Biochemist: The target is the iron dicitrate transport regulator FecR from Pseudomonadota: MEPWPADRQRQRLDDFVAELGRYRQGWLRCDPAVGHLRISGTFALGDSEQTLQALVDALPIRAQRRTRFWVTLTAA

The starting antibody Fv is: VH: EVQLVESGGGLVQPGGSLRLSCAASGFTISTSSMHWVRQATGKGLEWVSGIIRSVIIGYPDSVKGRFTISRENAKNSLYLQMNSLRAGDTAVYYCARFLTHTSDPETGMDVWGQGTTVTVSS VL: DIQMTQSPSTLSASVGDRVTITCRASQSVYYMFAWYQQKPGKAPKLLIYKASTLYSGVPSRFSGSGSGTEFTLTISSLQPDDFATYYCKQHLLIVTFGQGTKVEIK

Folding the sequences together gives this model.
Amino acid sequence: MEPWPADRQRQRLDDFVAELGRYRQGWLRCDPAVGHLRISGTFALGDSEQTLQALVDALPIRAQRRTRFWVTLTAA
Amino acid sequence: EVQLVESGGGLVQPGGSLRLSCAASGFTISTSSMHWVRQATGKGLEWVSGIIRSVIIGYPDSVKGRFTISRENAKNSLYLQMNSLRAGDTAVYYCARFLTHTSDPETGMDVWGQGTTVTVSS
Amino acid sequence: DIQMTQSPSTLSASVGDRVTITCRASQSVYYMFAWYQQKPGKAPKLLIYKASTLYSGVPSRFSGSGSGTEFTLTISSLQPDDFATYYCKQHLLIVTFGQGTKVEIK
Repeated sequence: MEPWPADRQRQRLDDFVAELGRYRQGWLRCDPAVGHLRISGTFALGDSEQTLQALVDALPIRAQRRTRFWVTLTAA
Repeated sequence: EVQLVESGGGLVQPGGSLRLSCAASGFTISTSSMHWVRQATGKGLEWVSGIIRSVIIGYPDSVKGRFTISRENAKNSLYLQMNSLRAGDTAVYYCARFLTHTSDPETGMDVWGQGTTVTVSS
Repeated sequence: DIQMTQSPSTLSASVGDRVTITCRASQSVYYMFAWYQQKPGKAPKLLIYKASTLYSGVPSRFSGSGSGTEFTLTISSLQPDDFATYYCKQHLLIVTFGQGTKVEIK
């Protein structure tokens, strides 16, 4: 079993998104306007799409999808 | 009819364990934001944990390392495993659903159960 | 953690009064904010979400305003059913409730 990533405590969204991008194909980027948002919790990085949707549900952001392989998180 | 029903509360000694259950009906918990909130007698509401889709969004320091939120999609149920219980964990425990829309962020806890009481006493 | 501070902790009011409760967040929570009503022995009920959106079935005498760090719940003409405790809540990922405001009969 892949170890669940260590608890995140007030990690910047842009840093987390860069890490999450390593678990999926294509480009995943965080608009600078929302990169400063802080996240905390326990995240399953191997299920990157569910993780993205959870962030959209819990933060004032949206997922702008230009293609299935090009996603930008922007201000909602 | 949307409904949440908590169970599993009871009297337990310090250091003991309990597992709370929350059975959901009228909606699918796997696509919802589900939370545990507790309230000691005469006190305010305290968030305990939440799970959004496949993500556990955390625990306050007061329960971190001792409590674990989980769910079982086949039974449409949410759980809270409570270990190393302390007197300060005595409370009514509610399970709650956030109102969720795909075009909007999470908004508020629109459905609550009636609560299950946990008493931690020697 | 984001701290939520309600004011006042208790208020006494008569039927027909305008009641205002404020909630301050220690940092911006944007619109990730809601108000709840709770009566003794009962679970809380959602009143207002997204700071100002009235939940279905909630009487129009309830209204919410504010964004960011300061939020207000107003009851335009207090009714007997409105004597209760009110909680604010932020949910910018981690959830925090205010300490509550008890609205009592004068």

Structural biologist: Every structure and every change in binding here is predicted, not measured.

Biochemist: Numbering the heavy chain (HC) and light chain (LC) sequentially, how does HC I52M + LC Y30G fare?

Structural biologist: It is predicted to weaken binding greatly. HC Ile52 in CDR-H2 originally rests against Ala54 and Asp57 of the target helix, while LC Tyr30 in CDR-L1 hydrogen-bonds to target His36 and covers Leu37 and Pro60. The mutant cannot be placed reliably. Losing the ring or isoleucine's branched shape could be responsible.

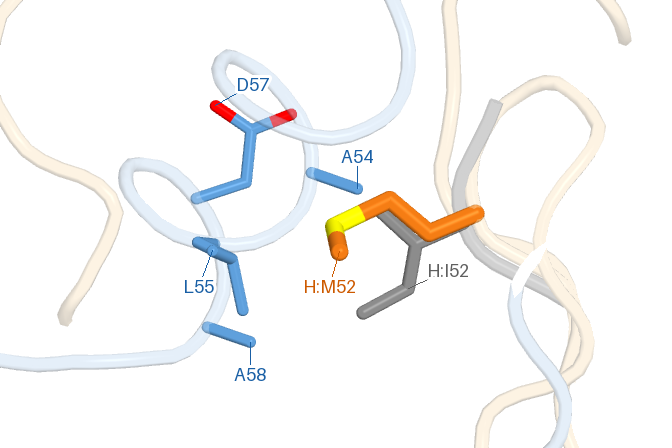
HC I52M overlaid on the earlier pose, with the old side chain gray, the new one orange, and target Ala54, Leu55, Asp57 and Ala58 blue. Here and below, any dashes link polar atoms that lie close in one sampled model; the text goes by what most predictions agree on, which may be fewer bonds.

Biochemist: What about HC R53Q?

Structural biologist: This is expected to reduce affinity sharply. HC Arg53 in CDR-H2 lies along target Gln50, Gln53 and Ala54 and forms a salt bridge with Asp57. Neutral glutamine yields no dependable pose, suggesting that arginine's charge or reach matters.

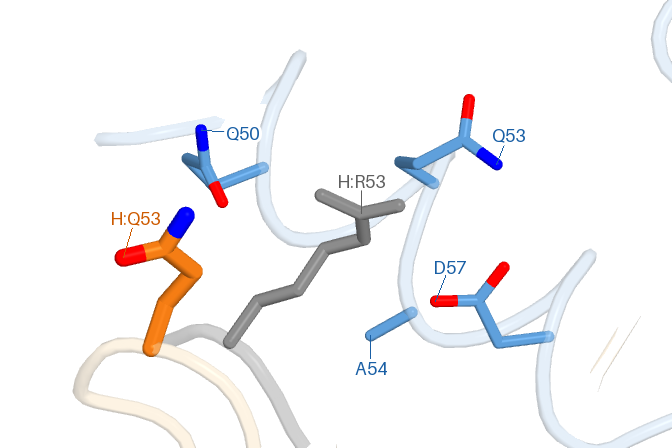
HC R53Q overlaid on the earlier pose beside target Gln50, Gln53, Ala54 and Asp57.

Biochemist: And HC R53S + LC Y30R?

Structural biologist: The pair is predicted to be severely damaging, leaving the binding mode uncertain. Serine cannot form the salt bridge to target Asp57, and arginine would bring a charge toward nonpolar target Leu37 and Pro60. Either could contribute.

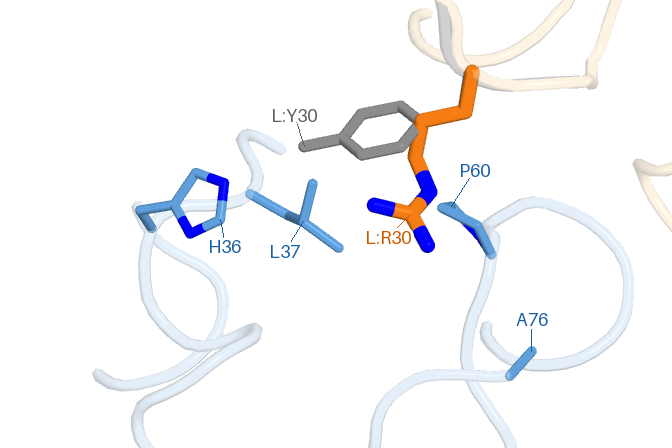
LC Y30R overlaid on the earlier pose near target His36, Leu37 and Pro60.

Biochemist: What happens with HC R53T + HC I56F?

Structural biologist: It is inferior by the score. HC Thr53 retains only the contact with target Ala54. In the same loop, HC Ile56 had a backbone hydrogen bond to target Thr42, whereas phenylalanine leans on Gly41 and Phe43. Neighbouring HC Val55 also changes partners. The missing salt bridge is a plausible cost, though it isn't isolated.

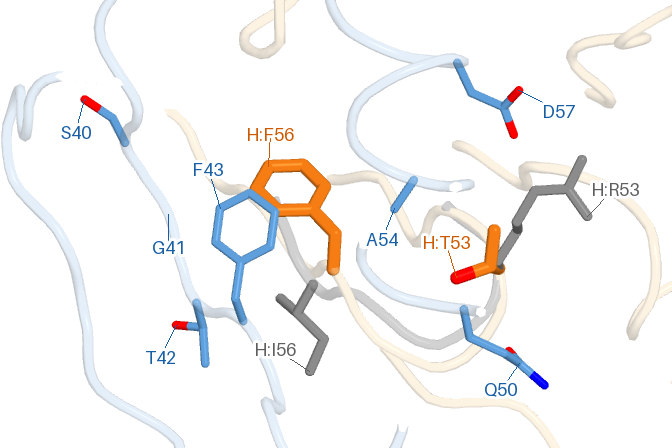
HC R53T + HC I56F with target Gly41, Thr42, Phe43, Ala54 and Asp57.

Biochemist: How does HC S103D + HC E106A do?

Structural biologist: It is predicted to be advantageous and replaces the start as the working design. Both sites are in CDR-H3. HC position 103 has no lasting target contact before or after. HC Glu106 lay against target Asp57 with a backbone hydrogen bond, while alanine only grazes it. Separating two negative charges may help, but neither substitution can be credited alone.

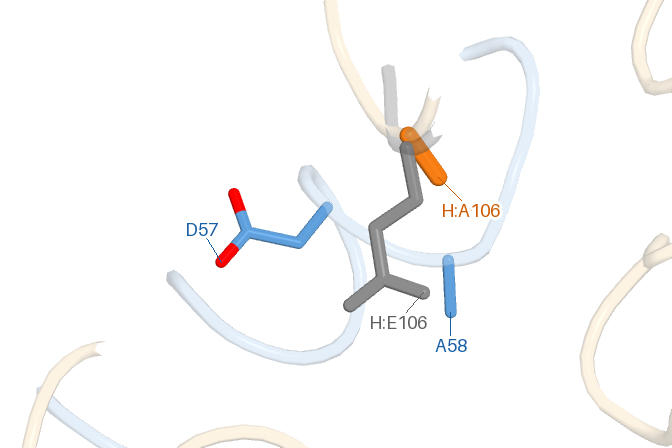
HC E106A beside target Asp57 and Ala58.

Biochemist: What does LC Y30I do?

Structural biologist: It is predicted to weaken binding. Isoleucine loses tyrosine's hydrogen bond to target His36 and hardly reaches Leu37 and Pro60. LC Met32 and LC Leu92 also lose some packing, although LC Tyr31 gains a hydrogen bond to target Ala76. Hydrophobicity alone seems insufficient without the ring's reach.

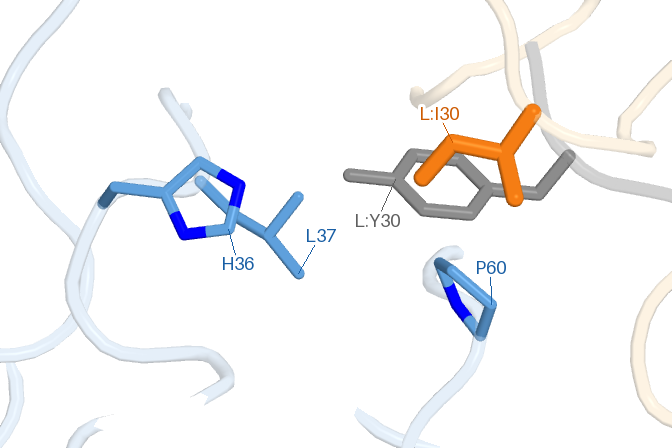
LC Y30I with target His36, Leu37 and Pro60.

Biochemist: And HC I56S?

Structural biologist: That is predicted to be harmful. The backbone hydrogen bond to target Thr42 survives, so the contacts don't explain it. Perhaps branched isoleucine supports the loop's shape better than small, polar serine.

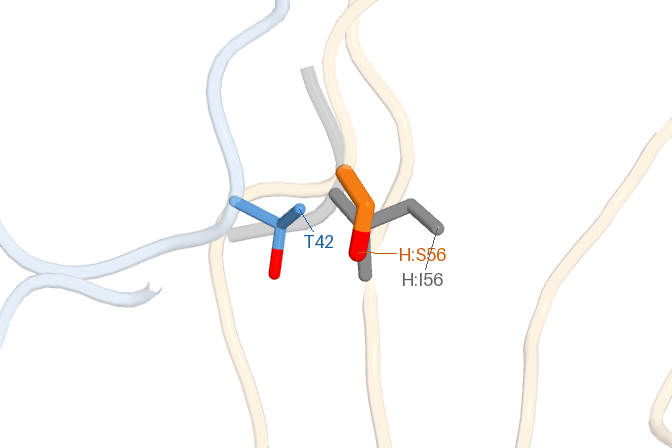
HC I56S next to target Thr42.

Biochemist: What about LC L93M?

Structural biologist: It is expected to enhance affinity and joins the working design. This CDR-L3 residue keeps its backbone hydrogen bond to target Ala58 and its packing against strand residues Ile39 and Ser40. Methionine adds packing against target Ala58 and Leu59, probably because its longer, flexible side chain fits this largely nonpolar patch.

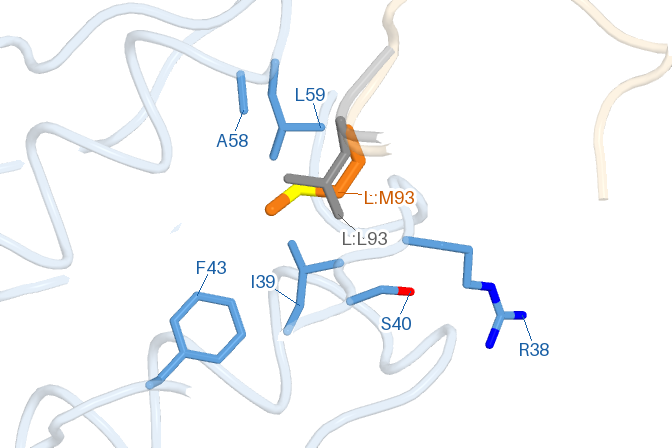
LC L93M among target Ile39, Ser40, Ala58 and Leu59.

Biochemist: How does HC I52N turn out?

Structural biologist: It is far inferior by the score. HC Ile52 sits against target Ala54, Asp57 and Ala58, and with asparagine no trustworthy pose emerges. The alanines' methyl groups offer an amide no hydrogen bonds, so this spot likely prefers a nonpolar partner.

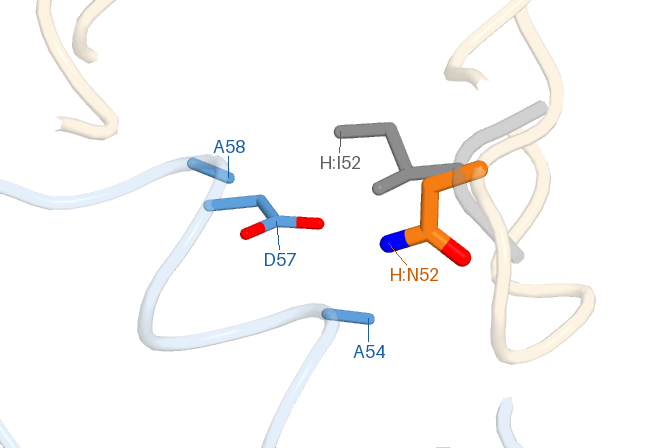
HC I52N overlaid on the earlier pose by target Ala54, Asp57 and Ala58.

Biochemist: And HC S54G + HC G58L?

Structural biologist: This CDR-H2 pair is predicted to strengthen binding, and both are carried forward. HC Ser54 skimmed target Thr42, Asp47, Gln50 and Thr51, while glycine just brushes Trp4. HC Leu58 reaches target Ser40 and Gly41, where glycine made no persistent contact. HC Val55 gains a backbone hydrogen bond to target Ala44, though it and HC Ile52 shed some earlier packing. Glycine may let the loop settle while leucine adds surface, but their shares are unknown.

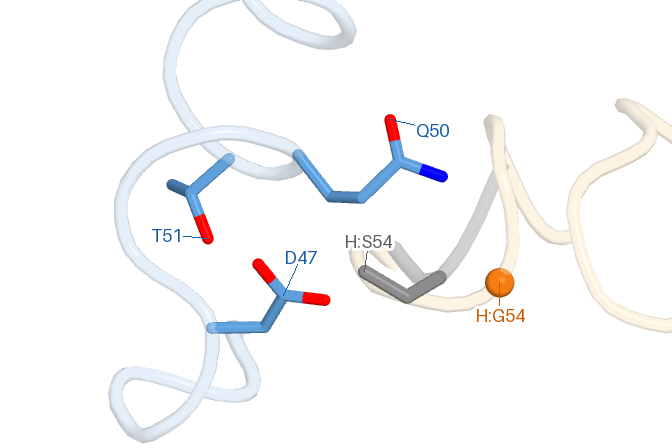
HC S54G near target Asp47, Gln50 and Thr51.

Biochemist: What comes of LC Y31F + LC M93L?

Structural biologist: The mutant is expected to reduce affinity. In CDR-L1, LC Phe31 meets target Pro60 and Ala76 just as tyrosine did. LC Leu93 keeps the backbone hydrogen bond but loses packing against target Ser40 and Ala58. Among other shifts, a salt bridge from HC Lys64 to target Asp7 disappears. Looser packing or the missing hydroxyl could be the cause.

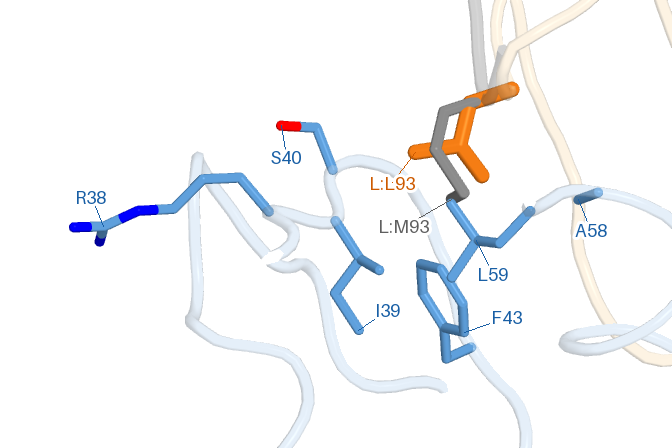
LC M93L with target Ile39, Ser40, Ala58 and Leu59.

Biochemist: How about HC R53T + HC I57A?

Structural biologist: It is predicted to be damaging. HC Thr53 hydrogen-bonds to target Gln50 and Asp57 but cannot replace arginine's charge. In CDR-H2, HC Ala57 preserves isoleucine's backbone hydrogen bond to target Thr42 yet no longer reaches Trp4. The HC Lys64 salt bridge goes too. Lost charge pairing and lost nonpolar contact may both count.

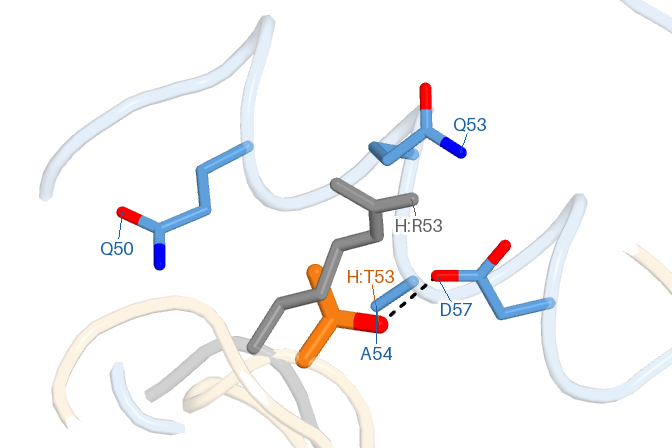
HC R53T against target Gln50, Gln53, Ala54 and Asp57.

Biochemist: And HC V55F + LC M93H?

Structural biologist: That is predicted to be very harmful. HC Phe55 keeps valine's contacts with target Ala44 and Gln50 and adds Asp47. LC His93 gains a hydrogen bond to the backbone of target Ser40 but gives up packing against Ala58 and Leu59. A polar ring may suit that patch poorly, or phenylalanine may be too bulky.

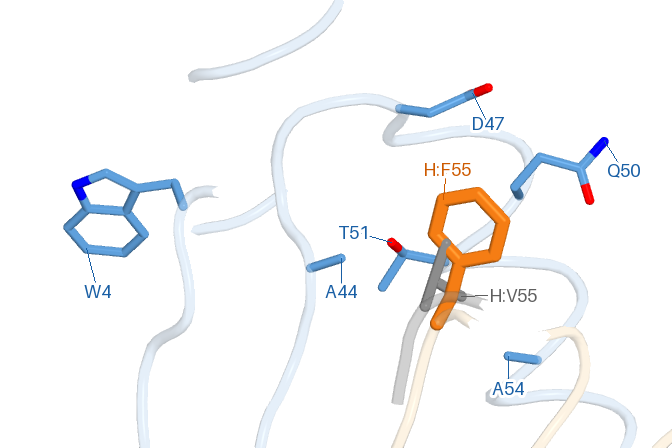
HC V55F near target Ala44, Asp47 and Gln50.

Biochemist: What happens with LC M32L + LC M93L?

Structural biologist: It is predicted to be tolerated, with little change, and the working design stays as it is. In CDR-L1, LC Leu32 holds target Leu59 but loses Ala58. LC Leu93 loses target Ser40 but this time stays against Ala58. Methionine's advantage at LC position 93 may therefore depend on its neighbours.

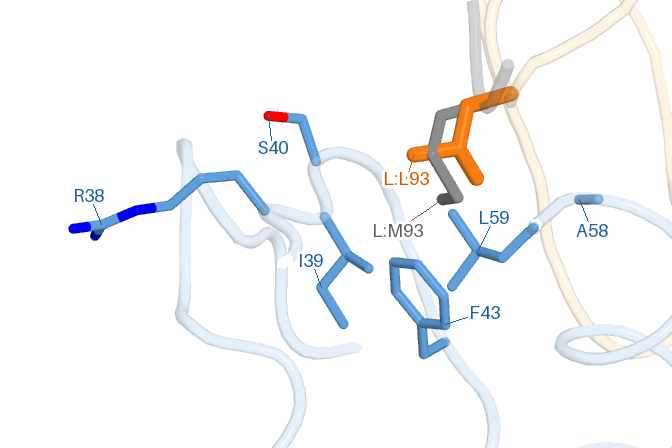
LC M93L beside target Ile39, Ser40, Ala58 and Leu59.

Biochemist: What does LC T53S do?

Structural biologist: It is predicted to be harmless, but offers no gain and isn't kept. Neither residue at this CDR-L2 position engages the target consistently, which probably explains why dropping a methyl group matters little.

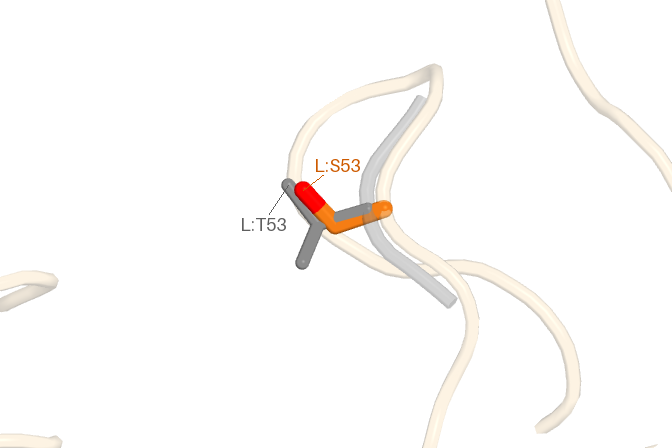
LC T53S, with no target residue close enough to be drawn.

Biochemist: How does HC V55T + HC I56F fare?

Structural biologist: It is inferior by the score. HC Thr55 keeps valine's contacts and adds a hydrogen bond to target Thr51. HC Phe56 extends isoleucine's packing from target Phe43 and Ala54 onto Ser40, Gly41 and Ala58, while HC Pro105 leaves target Val56. These mostly added contacts don't explain the result, although crowding or burial of a hydroxyl might.

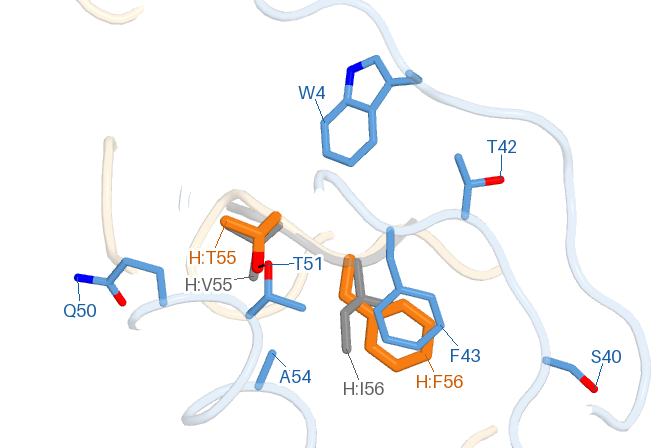
HC V55T + HC I56F with target Ser40, Phe43, Thr51 and Ala54.

Biochemist: Which design is best overall?

Structural biologist: The one carrying HC S54G + HC G58L + HC S103D + HC E106A + LC L93M. It is far superior to the start by the score, and its interface is predicted with confidence: VH: EVQLVESGGGLVQPGGSLRLSCAASGFTISTSSMHWVRQATGKGLEWVSGIIRGVIILYPDSVKGRFTISRENAKNSLYLQMNSLRAGDTAVYYCARFLTHTDDPATGMDVWGQGTTVTVSS VL: DIQMTQSPSTLSASVGDRVTITCRASQSVYYMFAWYQQKPGKAPKLLIYKASTLYSGVPSRFSGSGSGTEFTLTISSLQPDDFATYYCKQHLMIVTFGQGTKVEIK

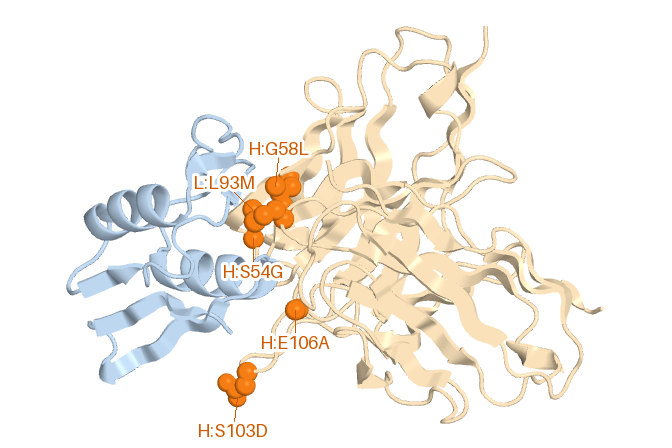
The whole final complex, with the target pale blue, the binder pale orange and side chains that differ from the start as orange spheres.

Biochemist: So what does this target want from a binder?

Structural biologist: At the target helix, the predictions favor a branched, nonpolar HC Ile52 against Ala54 and a long, positive HC Arg53 paired with Asp57. Along the target's loop, HC Val55 and HC Ile57 make backbone hydrogen bonds to Ala44 and Thr42, while hydrophobic HC Ile56 covers Phe43. HC Gly54 with HC Leu58 is favored as a pair, as is HC Asp103 with HC Ala106.

On the light chain, the predictions favor aromatic LC Tyr30 over target Leu37 and Pro60, and flexible, nonpolar LC Met93 against target Ile39, Ala58 and Leu59, with leucine tolerated alongside LC Leu32.

They argue against removing the charge at HC position 53, placing small polar residues at HC positions 52 or 56, and giving up the ring at LC position 30. Phenylalanine at HC positions 55 or 56 and histidine at LC position 93 also look unfavorable, though each appears only in combination. Extra contacts alone do not ensure stronger predicted binding.